Researcher: The binder covers a surface made mostly of loops on a polysaccharide deacetylase family protein from Actinomadura.

The target sequence is: MAITFDDGPGEHTGQLLDRLKESGARATFFMLGQNVRGNEQLVRRMAYEGHELANHTWSHPNLTGMSSGAVRSEVRRTQRAIQQASGVEPKVFRPPYGATDAQVGRAVGMPQIMWSVDSQDWLHHNVARNVSAGVKSPKPGGVVLFHDIHHETVNAAPKILAGLRERGFTLVTVSELFQTRTLKPGSRYTNLW

The starting minibinder, 63 residues long, is: MSKESEEALRKEIKSKGADPDQMLPVIKAFMKEEGIKDMSAKELYKRYMKFDRKNPGKYKDYR

Modeller: All structures and effects here are computed, not measured, and come from comparing predicted interfaces. Each design is judged against the reference, the best one so far.

Researcher: What about Y48F with D52L? Binder Y48 grazes target Y97, and D52 hydrogen-bonds to the backbone of target N62.

Modeller: The pair is predicted to impair binding, and no reliable pose emerges. Leucine cannot make that hydrogen bond, which may matter, though either mutation could be responsible.

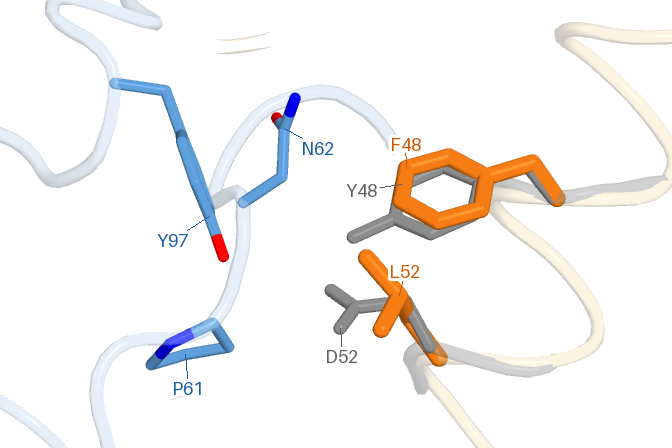
Y48F and D52L on the earlier pose near target P61, N62 and Y97, with old side chains gray, new ones orange and target residues blue. Dashes in these pictures mark polar contacts in a single prediction; the discussion ignores those that don't recur across predictions.

Researcher: Binder A18 rests against target A99. How does A18I fare?

Modeller: It is expected to hurt, leaving the binder's placement uncertain. A branched side chain may not fit where this loop meets the target.

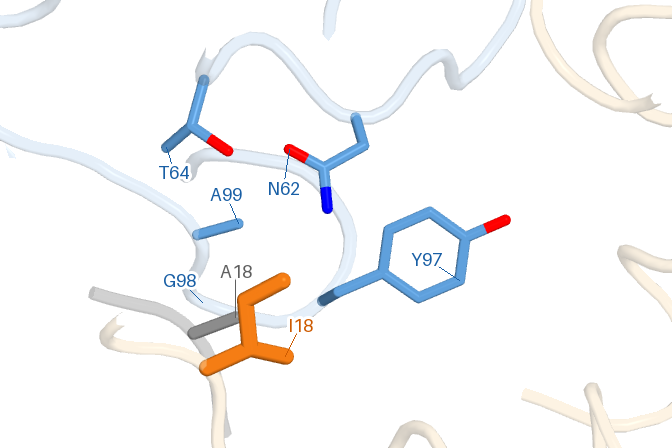
A18I beside target Y97, G98 and A99.

Researcher: And A18K, at that same contact with target A99?

Modeller: This is a poorer predicted binder, also without a dependable pose. Isoleucine and lysine differ chemically but both outsize alanine, suggesting limited room.

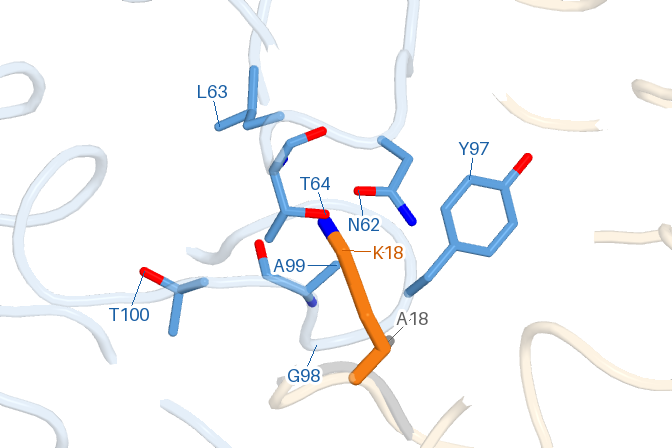
A18K on the earlier pose, near target Y97, A99 and T100.

Researcher: Take A18P with Q22E. Besides the alanine's contact, binder Q22 lies against target Y97 and W115 and hydrogen-bonds to D118.

Modeller: Together they are computed to be unfavorable, with no convincing pose. Proline could distort the loop, and glutamate could repel target D118; their effects cannot be separated.

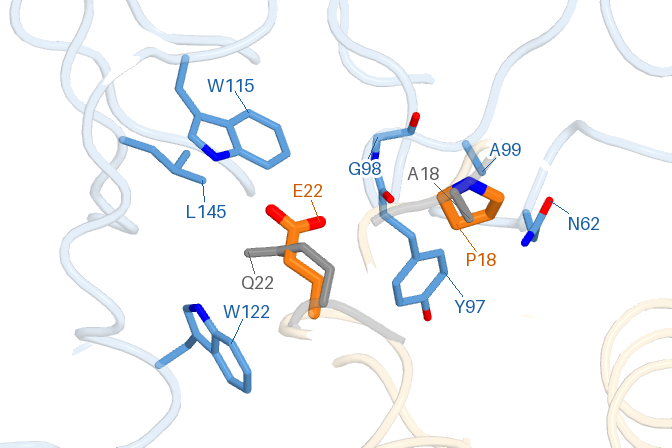
A18P and Q22E on the earlier pose, near target Y97, A99 and W115.

Researcher: Binder K16, in the first helix, brushes target T64 and T100. What does K16E do?

Modeller: The charge reversal is predicted to be harmful, and the pose becomes uncertain. Such faint contacts do not explain why.

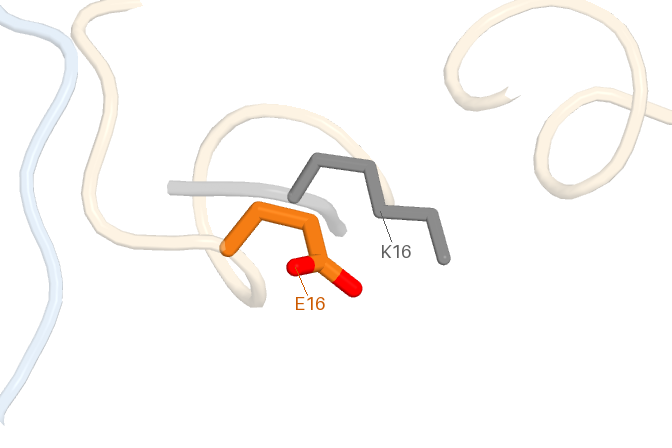
K16E, with no target residue close enough to draw.

Researcher: How about Y48W with Y62F? These binder tyrosines lightly touch target Y97 and W122, respectively.

Modeller: They are predicted to improve binding, and this design becomes the reference. W48 skims target N62 and Y97, while F62 still grazes W122. Binder P56 and K60 now meet target P61 and H60, so the benefit may be indirect.

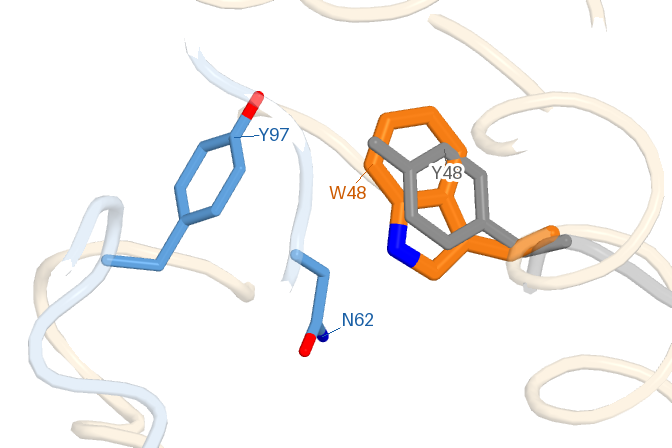
Y48W near target N62 and Y97.

Researcher: Consider D19F with M49H. Binder D19 shares a backbone hydrogen bond with target Y97 and leans on W115; M49 contacts target N62.

Modeller: That combination is expected to hurt badly, and no trustworthy pose remains. Phenylalanine might crowd the backbone pairing, or histidine might fit less well than flexible methionine.

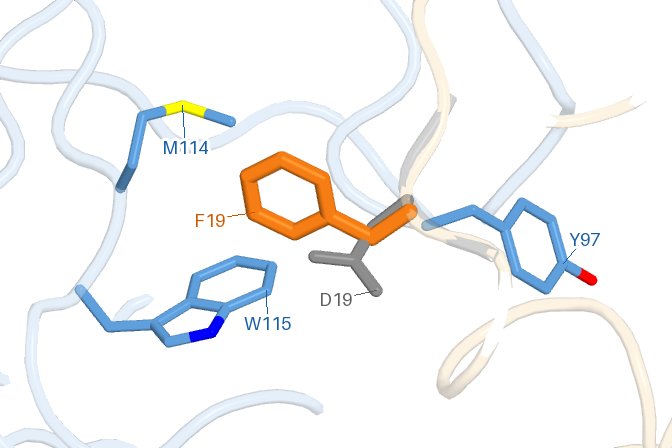
D19F near target Y97, M114 and W115.

Researcher: Binder M23, in the second helix, sits against target N62 and Y97. What happens with M23I?

Modeller: The mutation is computed to be unfavorable. I23 keeps only Y97. Binder D52 gains a hydrogen bond to that tyrosine, but V26 loses touch with it, and the P56 and K60 contacts disappear. Methionine's unbranched reach probably fits better.

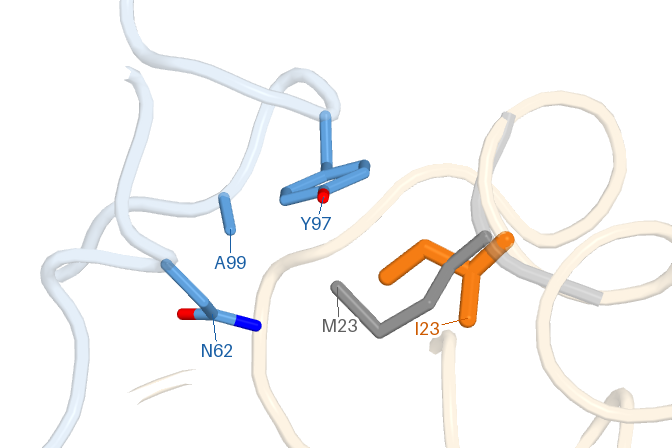
M23I near target N62, Y97 and A99.

Researcher: In the reference, the binder's terminal R63 lies against target W122. What of R63Q?

Modeller: It is predicted to impair binding. Q63 finds no lasting contact, and binder D19 loses target W115. Arginine's long, positive side chain plausibly suits an aromatic face better.

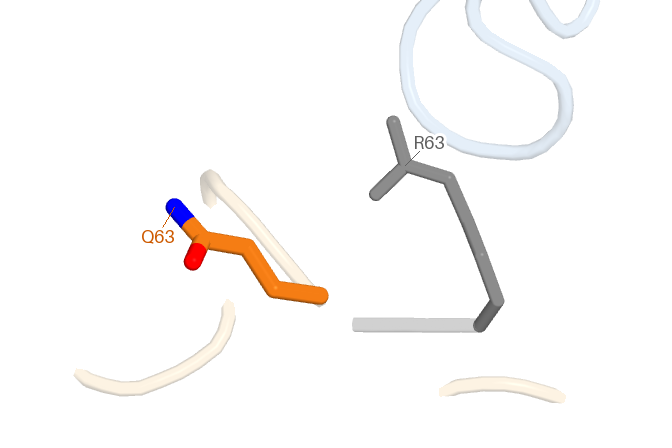
R63Q with the old binder laid onto the new pose and no target residue close enough to draw.

Researcher: Neither E7 nor S15 in the binder's first helix consistently touches the target. How do E7K and S15E fare together?

Modeller: They give a better predicted binder, which becomes the reference. Both positions stay out of contact, but binder K60 gains a salt bridge with target D7. Any link is presumably indirect.

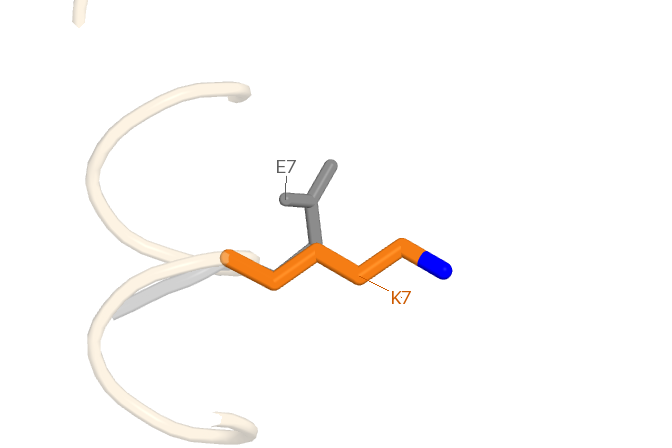
E7K, with no target residue close enough to draw.

Researcher: What about D21S with D52Q? Binder D21 grazes target D118, Q120 and W122, and D52 bonds to the backbone of target N62.

Modeller: The pair is predicted to be harmful, so the reference stands. S21 hydrogen-bonds to target D118, and Q52 keeps the backbone bond while nestling against P61 and N62. Binder R53 and P56 lose target G65 and S59, which may offset gains here and elsewhere.

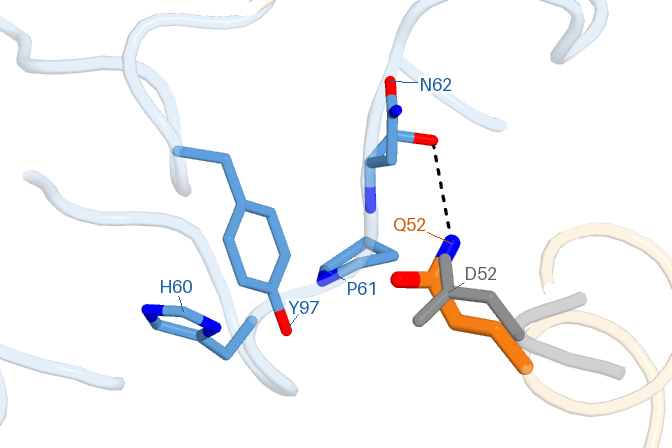
D52Q near target H60, P61, N62 and Y97.

Researcher: Take D19N with V26L. Binder D19 contacts target Y97 and W115, close to the like-charged D118; V26 touches target Y97 and W122.

Modeller: This is a far poorer predicted binder. N19 keeps the backbone bond but loses W115, while L26 keeps both partners. Binder M23 and W48 lose target N62, and W48 also loses Y97. Either mutation might disturb the packing.

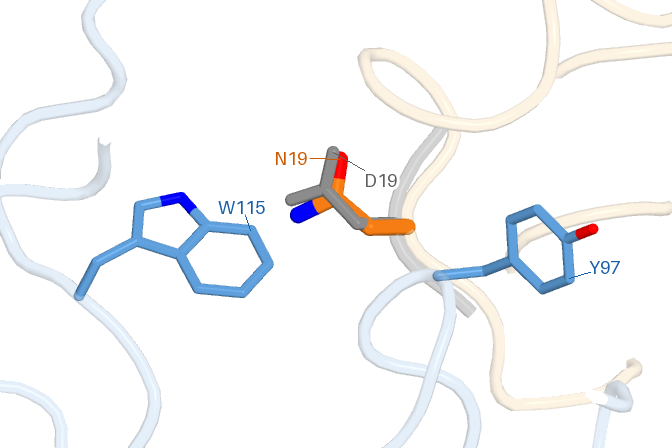
D19N near target Y97 and W115.

Researcher: Binder K16 now just brushes target T64. What does K16Q do?

Modeller: It is expected to hurt. Q16 brushes T64 too, but binder K60 loses its salt bridge with target D7, amid other distant changes. Both replacements here remove a positive charge, which may matter, though local contacts offer no explanation.

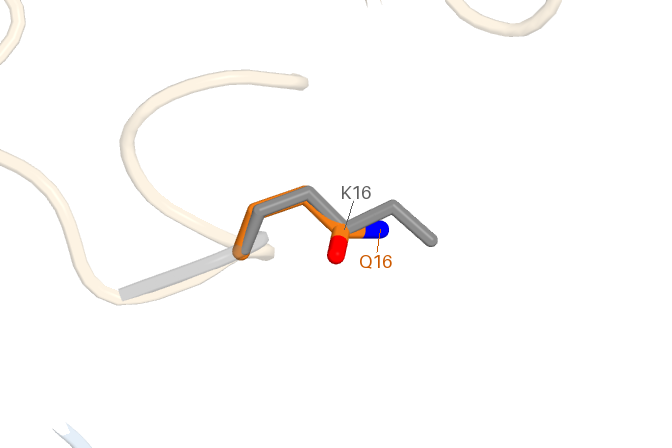
K16Q, with no target residue close enough to draw.

Researcher: And D19S alone? That binder aspartate still meets target Y97 and W115, near D118.

Modeller: Serine is computed to be favorable and is carried forward. It keeps both contacts without the charge repulsion, and binder K60 gains packing on target W122 and a hydrogen bond to H147. Asparagine is neutral too, so small size may also count, although it and phenylalanine appear only alongside other mutations.

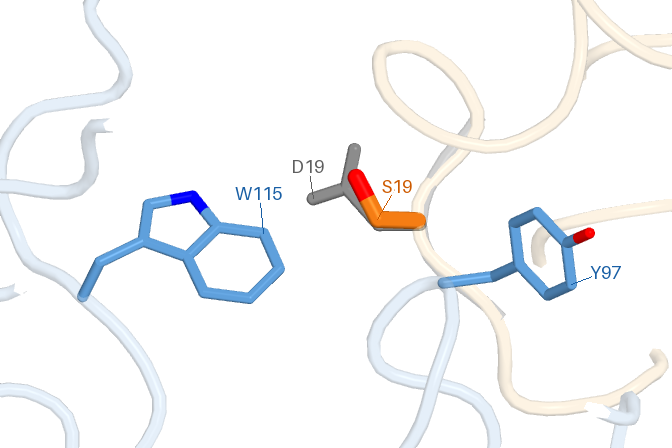
D19S near target Y97 and W115.

Researcher: Binder E12, in the first helix, has no stable target contact. What about E12Y?

Modeller: It is predicted to be helpful, giving a new reference. Y12 makes no stable contact either, but the pose shifts. Binder Y59 and R63 settle against target H60, and R63 forms a salt bridge with D7, while V26 and W48 lose Y97 and W48 loses N62. The new pose may account for the gain, but its cause is unclear.

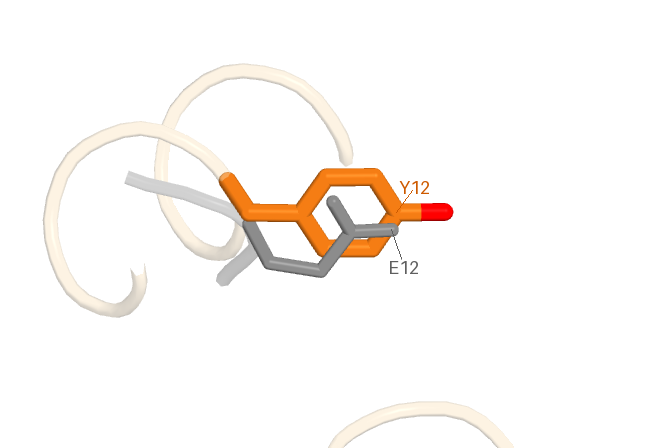
E12Y, with no target residue close enough to draw.

Researcher: Which design is best overall?

Modeller: That one, carrying E7K, E12Y, S15E, D19S, Y48W and Y62F. It is a far better predicted binder than the start, with a confidently modelled interface.

Its sequence is: MSKESEKALRKYIKEKGASPDQMLPVIKAFMKEEGIKDMSAKELYKRWMKFDRKNPGKYKDFR

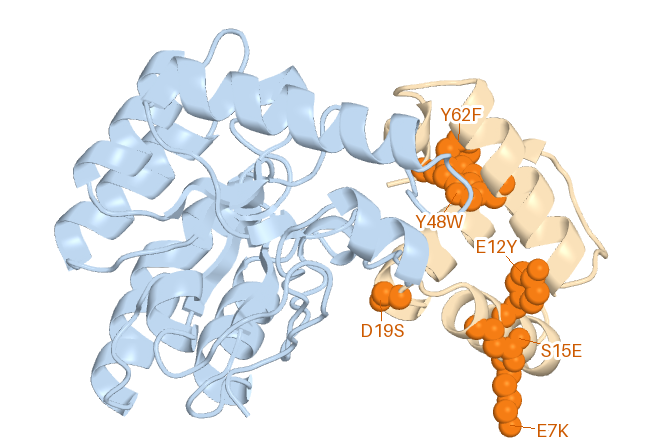
The final complex, with the target pale blue, the binder pale orange and side chains that differ from the start as orange spheres.

Researcher: So what does this target want from a binder?

Modeller: The predictions favor a compact binder loop: G17 and S19 pair their backbones with target T100 and Y97, and A18 fits against A99. Position 18 seems to need a small side chain, and 19 a small, neutral one.

In the binder's second helix, they favor Q22's amide bonding to target D118, flexible M23 against Y97, and nonpolar P25 and V26 against W122. Binder Y45 offers target N62 a hydrogen bond, with M49 packed alongside. At the binder's end, aromatic Y59 meets target H60, while long, positive R63 reaches D7, H60, W122 and H147.

They argue against bulk at binder 18, branching at 23, and giving up K16 or R63. Warnings about bulk at 19, a new acid at 22 or replacing D52 are less certain, since they rest on paired mutations. Positions away from the interface also deserve attention, as mutations there can improve predicted binding.